Nanobody design against a Vibrionales cytochrome c domain-containing protein

The site on this cytochrome c domain-containing protein from Vibrionales poses a mixed chemical problem. A loop carries two adjacent phenylalanines among small and polar residues, and the neighbouring helices combine hydrophobic side chains with acidic ones. A binder has to cover the greasy surfaces while finding partners for the polar groups it takes away from water.

Target sequence: MKTMNHLHVLAFLGLVASMMTFNASAASEIDARHFANGKAKYTQLCRVCHGDKGHGDGPTSASLPHKPANIANKLNGFFASPSSLADDILEGNVEQGMPTWKGTITKQDALDILWYVDSIQ

Starting nanobody: QVQLQESGGGLVQAGGSLRLSCTTSGRSLSDYPMSWFRQAPGEEREFVGAISRYTDKTYYADSVKGRFTISRDNAKNTFYLQMNSLKTEDTAVYYCAAQDLFPRGSVEDKLYWGQGTQVTVSS

Folding the sequences together gives this model.
């Protein structure tokens, strides 16, 4: 049962504030879900090689044939492209010791991972 | 959303110097990798130089390397282009740009531009 009528009159001024508050809350909730997803996926799948902050210095990095990428450096410059980097994550680089992640994670998961790494710098 | 405002443009004789400033409002300058571009009449926008977000590493187009210097002052929320040994071919509208790699409410990157400042180098 939806009771909206009394709320409409008081909420015209409160509607503007409510819309801004709801929009800010909705954007904040979306950001929180992407952050949590990225953190979880990074911790589970990436940190062992890429390290706590994405610098390529994880505990298994010395055992790999090539140093894992410094993800923070790849996000550091003006021409960084999260979409291109996410595609690189999905493709992997098996010769260099980076698994192919296509089929295991989505592109959105890869973008969330990148955002998490960016946010902890 | 971030808004960018350039200042410091003007008329200068060849061999002279100018310093351009770019200020941000709405968000901190430190949140973005920043760049200068320029556009001469009838030309496409041309990359001039950039500064990284975390390390302040700078990058320059070959045409300005050694003459132009990019810096920022995060405490003043200001991004600079120092232009020395100016040439007539440096005449252009100069734009600052900010790259928002992870815009709020989206994970797709977004490029913000200032309105531009005219630099005219006379012979």
């Amino acid at each position: 049962m939806k009771t909206m009528n009394h709320l409409h009159v008081l909420a015209f001024l409160g509607l503007v504030a409510s819309m801004m508050t709801f929009n800010a809350s909705a954007a904040s909730e979306i950001d929180a879900r992407h952050f949590a997803n990225g953190k979880a996926k990074y911790t589970q799948l990436c940190r062992v090689c890429h390290g706590d902050k994405g610098h390529g210095d994880g505990p298994t990095s010395a055992s790999l044939p090539h140093k894992p990428a410094n993800i923070a450096n790849k996000l550091n410059g003006f021409f960084a492209s999260p979409s291109s980097l996410a595609d690189d994550i999905l493709e992997g680089n098996v010769e260099q010791g980076m698994p192919t992640w296509k089929g295991t994670i989505t592109k959105q998961d890869a973008l969330d991972i990148l955002w998490y790494v960016d946010s902890i710098q | 959303q971030v808004q960018l405002q350039e200042s410091g443009g003007g008329l200068v004789q060849a061999g002279g110097s100018l310093r351009l400033s770019c200020t941000t409002s709405g968000r901190s300058l430190s949140d973005y990798p920043m760049s200068w571009f320029r556009q001469a009449p009838g030309e496409e926008r041309e990359f001039v130089g950039a500064i990284s977000r975390y390390t302040d590493k700078t990058y320059y187009a070959d045409s300005v390397k050694g003459r132009f210097t990019i810096s920022r002052d995060n405490a003043k929320n200001t991004f600079y282009l120092q232009m020395n040994s100016l040439k007539t071919e440096d005449t252009a509208v100069y734009y600052c740009a900010a790259q928002d790699l992870f815009p709020r409410g989206s994970v797709e990157d977004k490029l913000y531009w200032g309105q531009g400042t005219q630099v005219t180098v006379s012979s």

All structures and outcomes here are computed rather than measured, and real binding may differ. Residues are numbered sequentially along each chain, not by an antibody scheme. Each round modifies the incumbent, the best design so far, and is judged against it.

Round 1. F102S in CDR3 has a negative predicted effect. F102 lies against target L75, P82, L114, W115 and D118, whereas the serine variant cannot be placed reliably on the target. A small hydroxyl side chain probably leaves this largely hydrophobic patch uncovered.

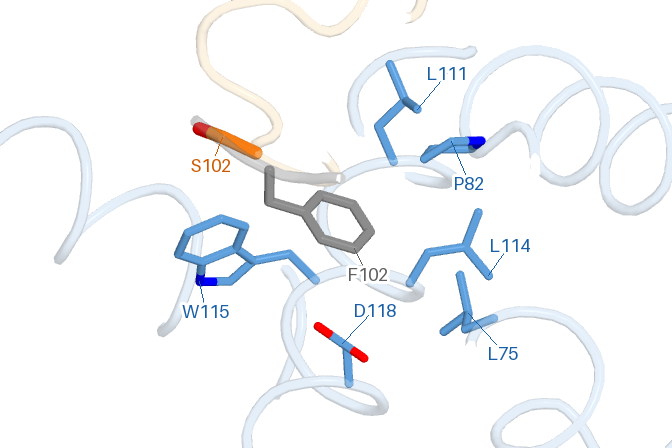
F102S is shown with the old side chain in gray, the new one in orange, and target residues including L75, P82, L114 and W115 in blue. In every panel, a dashed line is a polar contact in that particular model; the text follows the consensus of the predictions, so the two can differ.

Round 2. For L101I, also in CDR3, the predicted effect is negative. L101 touches target L75, A80 and P82, and with isoleucine the modelled complex becomes uncertain. Both side chains are hydrophobic and equal in size, so branching closer to the backbone may be the difficulty.

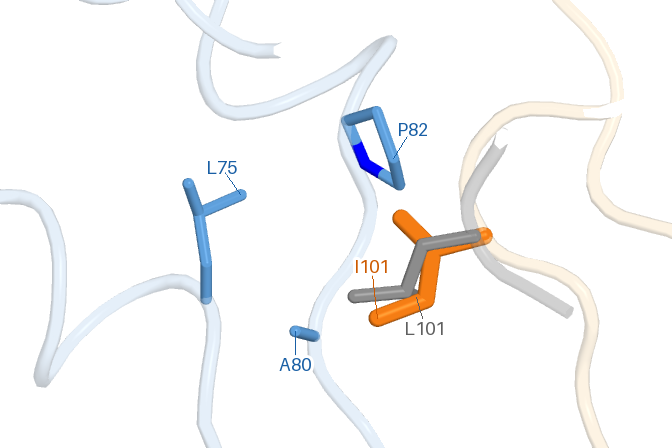
L101I appears beside target L75, A80 and P82.

Round 3. P33A/S52L changes CDR1 and CDR2 together, and the prediction is negative. P33 rests on target G77 and F78, while S52 hydrogen bonds to target N76. The variant has no dependable binding geometry. Losing either the proline ring or the serine hydroxyl could be responsible.

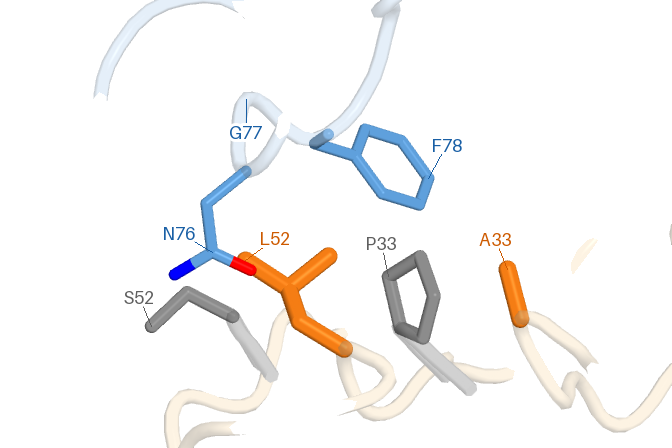
P33A/S52L is drawn with target N76, G77 and F78.

Round 4. The CDR3 substitution D109L gives a negative predicted effect. D109 only grazes target A80 and P82, yet leucine leaves the nanobody's placement in doubt. Such sparse contacts do not explain the result.

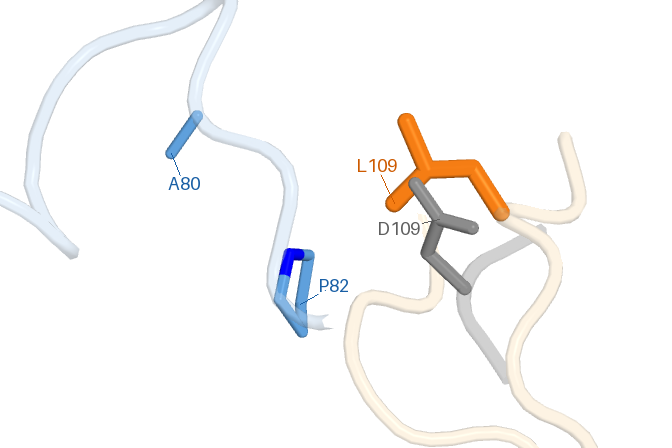
D109L is shown near target A80 and P82.

Round 5. With V107M in CDR3, the predicted effect is about neutral, and the starting design remains the incumbent. Valine contacts target L111, while the longer methionine lies against target H34 and W115 instead. One set of contacts seems to replace another of similar value.

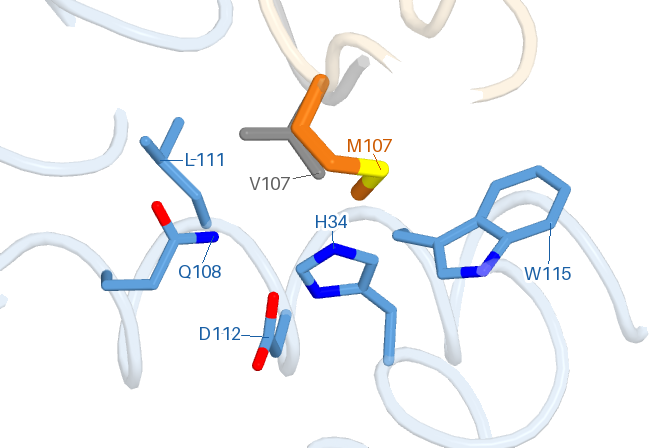
V107M is shown with target H34, L111 and W115.

Round 6. R53N in CDR2 has a strongly positive predicted effect and is carried forward. Arginine hydrogen bonds to target L75 and N76 and forms a salt bridge with target D118. Asparagine gives up the bridge, but bonds to the target backbone at both L75 and G77 and sits against N76, to which its own backbone still bonds. Binder Y54 gains contact with target A72 and L75, while binder L101 loses target A80. The short amide probably matches the loop backbone better and lets the neighbouring tyrosine settle in.

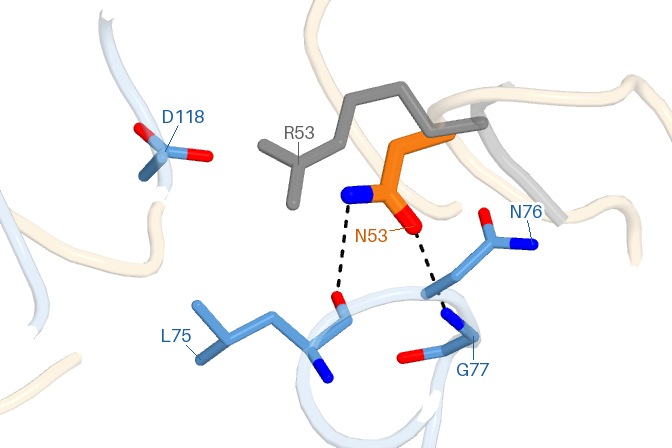
R53N appears with target L75, N76, G77 and D118.

Round 7. The predicted effect of Q99K in CDR3 is positive, making R53N/Q99K the incumbent. Glutamine already touches target F78 and hydrogen bonds to the backbone of target A80. Lysine keeps both interactions and adds a bond to the F78 backbone, suggesting that its ammonium group suits the loop's carbonyl oxygens. Binder L101 regains target A80, and binder D109 eases away from target P82.

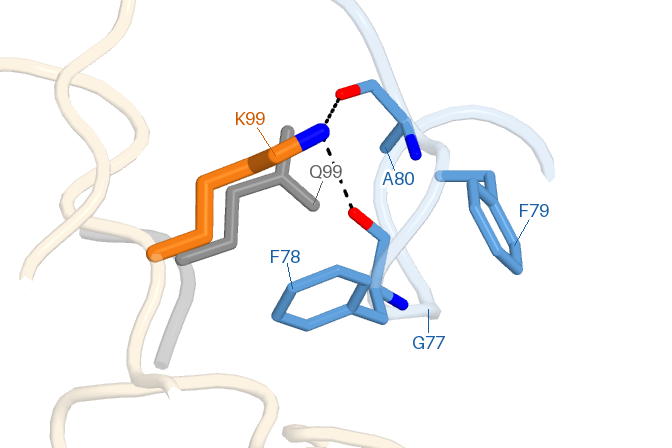
Q99K is drawn beside target G77, F78, F79 and A80.

Round 8. Y54R in CDR2 comes out negative in the prediction. Tyrosine spans target A72, L75, N76, D118 and Q121, with hydrogen bonds to N76 and D118. Arginine forms a salt bridge with D118 and bonds to the A72 backbone, but no longer covers L75. Binder N53 also loses its bonds to target L75 and N76. The new charge pair apparently cannot repay the disturbed fit along the loop.

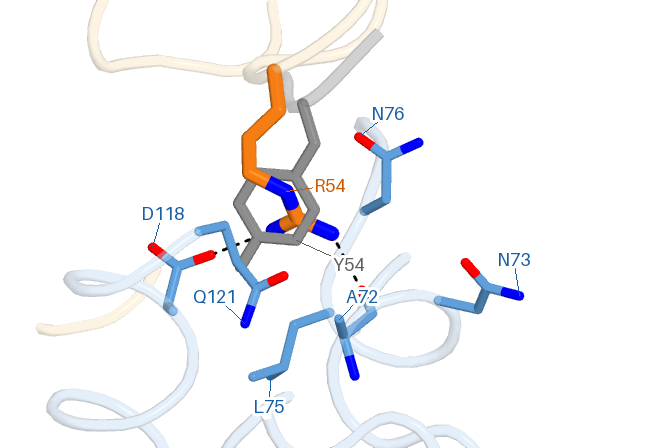
Y54R is shown among target A72, L75, N76, D118 and Q121.

Round 9. For P33W/K99I, the predicted effect is strongly negative. P33 and K99 both contact target F78 in the incumbent, and no credible complex emerges once they are replaced. Tryptophan may crowd the loop, and an isoleucine side chain cannot supply lysine's hydrogen bonds, but their separate costs are unknown.

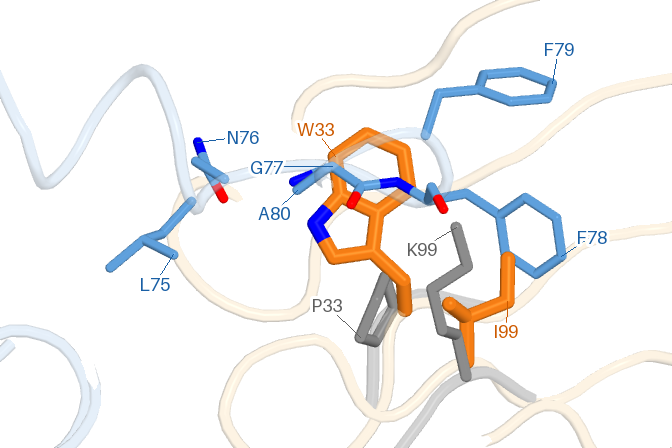
P33W/K99I is laid onto the incumbent's pose, beside target residues L75 through A80.

Round 10. F102I/D109P produces a large negative predicted effect. Isoleucine retains phenylalanine's target partners and adds L75, while proline loses aspartate's faint contact with the target. Hydrogen bonds from binder K99 to target A80 and from binder E108 to target S83 disappear. Proline may distort CDR3, or isoleucine may fill the patch less well than a ring; this pair cannot distinguish the two.

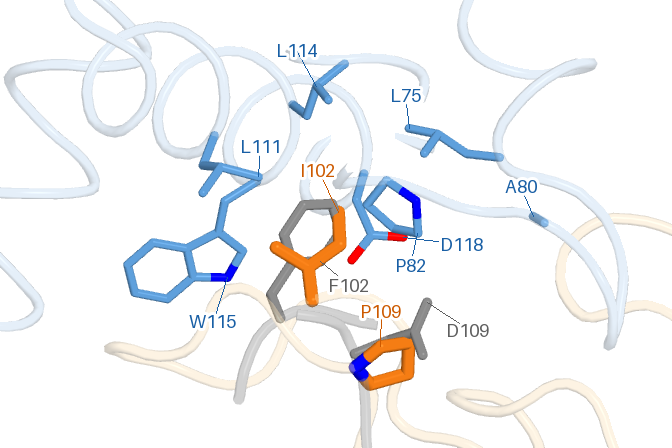
F102I/D109P appears with target L75, A80, P82, L114, W115 and D118.

Round 11. D109L, now made on R53N/Q99K, is strongly negative in its predicted effect. Aspartate merely brushes target A80, S81 and P82, but the leucine variant again lacks a reliable placement. The contacts offer little explanation, although a hydrophobic side chain here might alter how CDR3 folds.

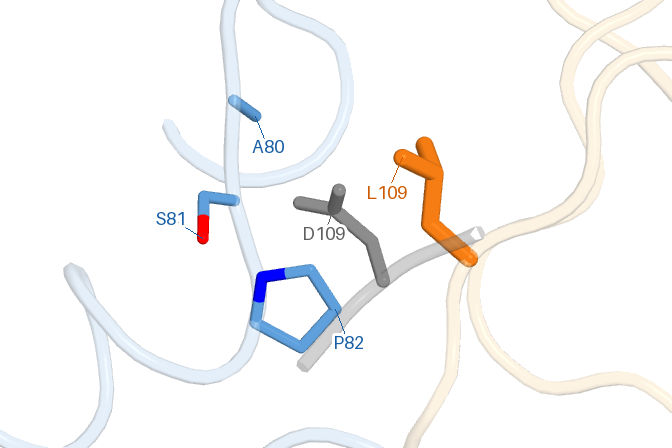
D109L is drawn beside target A80, S81 and P82.

Round 12. The prediction for Y54L is strongly negative. Leucine keeps target N76 and Q121 but loses A72, L75 and the hydrogen bond to D118. Hydrophobic bulk alone seems insufficient. Arginine, which still reaches target A72 and D118, costs less at this position.

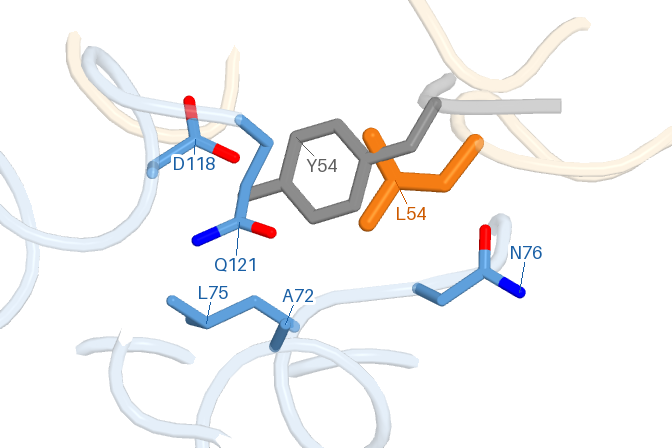
Y54L is shown with target A72, L75, N76, D118 and Q121.

Round 13. D109V has a negative predicted effect. Valine makes firmer contact with target P82 than aspartate does, and binder R104 picks up target D31, but binder E108 loses its hydrogen bond to target S83. As with leucine, a nonpolar side chain appears poorly suited to this edge of the interface.

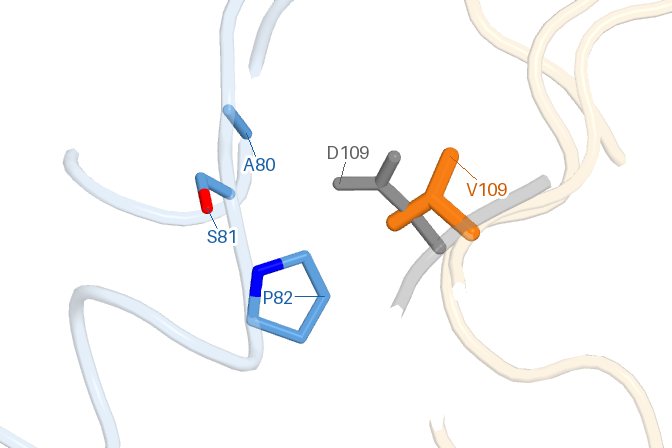
D109V appears near target A80, S81 and P82.

Round 14. With P33V, the predicted effect is large and negative. Proline's contact with target G77 and F78 gives way to a complex too uncertain to interpret. Since valine is similar in size, the ring's shape or its restraint on the CDR1 backbone probably matters.

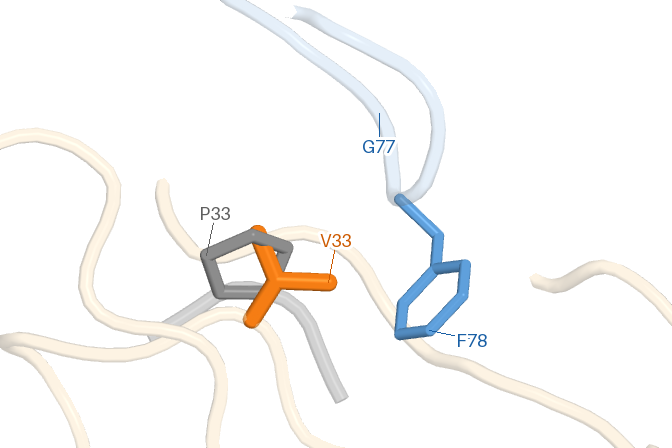
P33V is shown beside target G77 and F78.

Round 15. T55D/D109E has a positive predicted effect, and both substitutions join the incumbent. In CDR2, T55 has only marginal contact with target N76 at this stage, whereas D55 hydrogen bonds to it. E109, one methylene longer than aspartate, lies against target S81 and P82 and hydrogen bonds to S81 and the S83 backbone. The backbone of binder V107 also gains a bond to target S83. Either substitution, or both, could account for the gain.

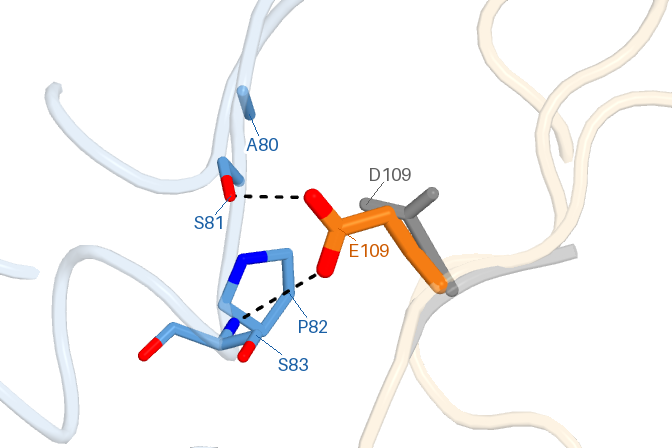
D109E is drawn with target A80, S81, P82 and S83.

Round 16. For E109Q, the predicted effect is negative. Glutamine has the same reach but only skims target A80, S81 and P82, without glutamate's hydrogen bonds. Binder K99 loses its bond to target A80, and binder V107 and E108 lose theirs to target S83. This suggests that the carboxylate, as well as the length, helps hold CDR3 in place.

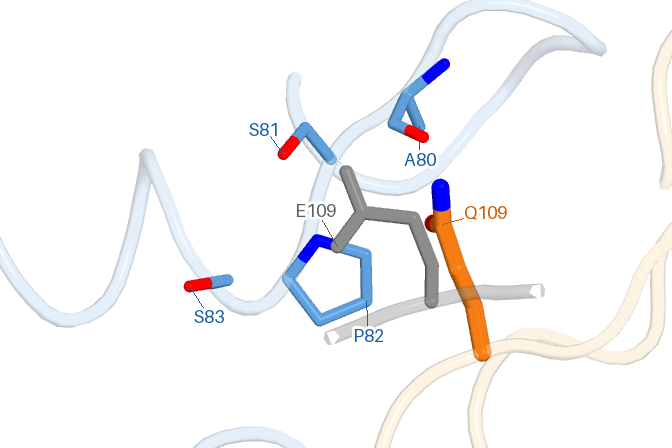
E109Q appears beside target A80, S81, P82 and S83.

Round 17. Y54R/E109P yields a strongly negative prediction. R54 again pairs with target D118 while binder N53 loses its bonds to target L75 and N76. Proline drops glutamate's bonds to target S81 and S83 and scarcely reaches P82. Both substitutions plausibly contribute, as each removes interactions from a different binder loop.

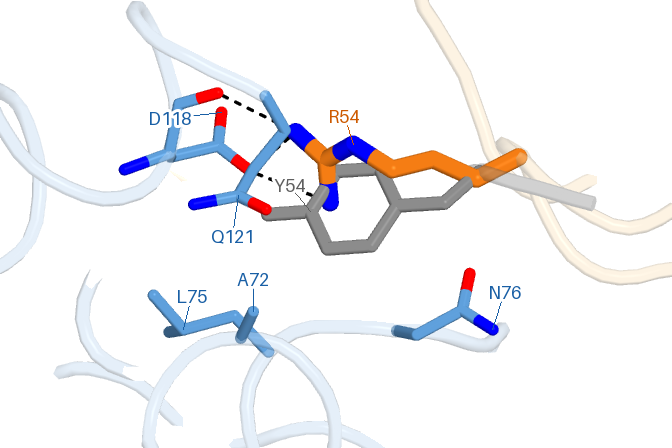
Y54R is drawn with target A72, L75, N76, D118 and Q121.

Round 18. N53R restores the starting residue, with a negative predicted effect. Arginine recovers the salt bridge to target D118 and keeps a backbone bond to target N76, but lacks asparagine's bonds to the target backbone at L75 and G77. As in round 6, matching the loop seems worth more than pairing charges.

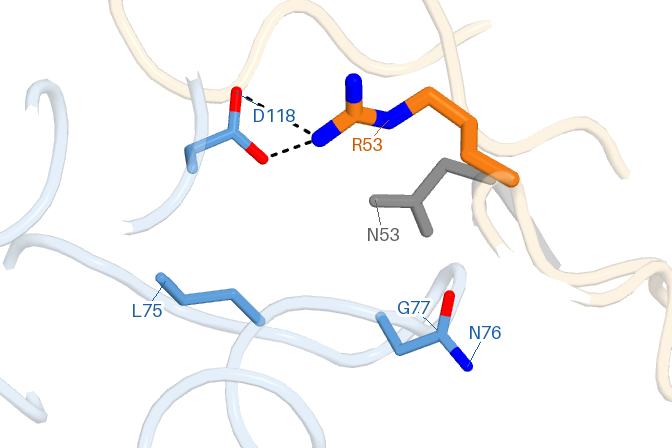
N53R is shown with target L75, N76, G77 and D118.

The best design overall is the incumbent from round 15, R53N/T55D/Q99K/D109E. Relative to the start, its predicted effect is strongly positive, and its interface is modelled with confidence.

Final nanobody: QVQLQESGGGLVQAGGSLRLSCTTSGRSLSDYPMSWFRQAPGEEREFVGAISNYDDKTYYADSVKGRFTISRDNAKNTFYLQMNSLKTEDTAVYYCAAKDLFPRGSVEEKLYWGQGTQVTVSS

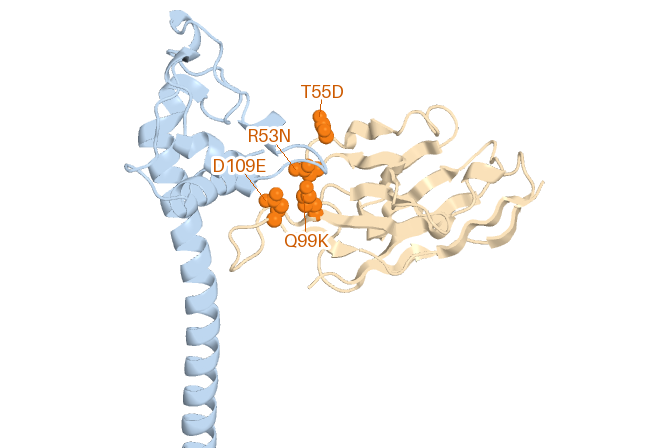
The whole final complex is shown with the target in pale blue, the binder in pale orange, and the side chains that differ from the start as orange spheres.

The predictions favor a binder that surrounds the target's loop phenylalanines and hydrogen bonds to the backbone around them. Binder P33, S35, F37, A97, K99 and L111 enclose target F78, and binder F47 covers target F79. Of these binder positions only 33 and 99 are varied, with proline and lysine preferred. Alongside them, leucine at 101 and phenylalanine at 102 are favored for the surface around target P82 and W115, while 107 accepts valine or methionine.

For the polar contacts, the predictions favor a short amide at binder position 53, tyrosine at 54 and a long carboxylate at 109 that reaches target S81 and S83. Aspartate at 55 supplies a bond to target N76, though its own benefit is not isolated. They disfavor replacing binder P33, isoleucine at 101, a small polar residue at 102, leucine at 54 and uncharged residues at 109. They also weigh against arginine at 53 or 54, where a salt bridge to target D118 comes with fewer hydrogen bonds to the loop.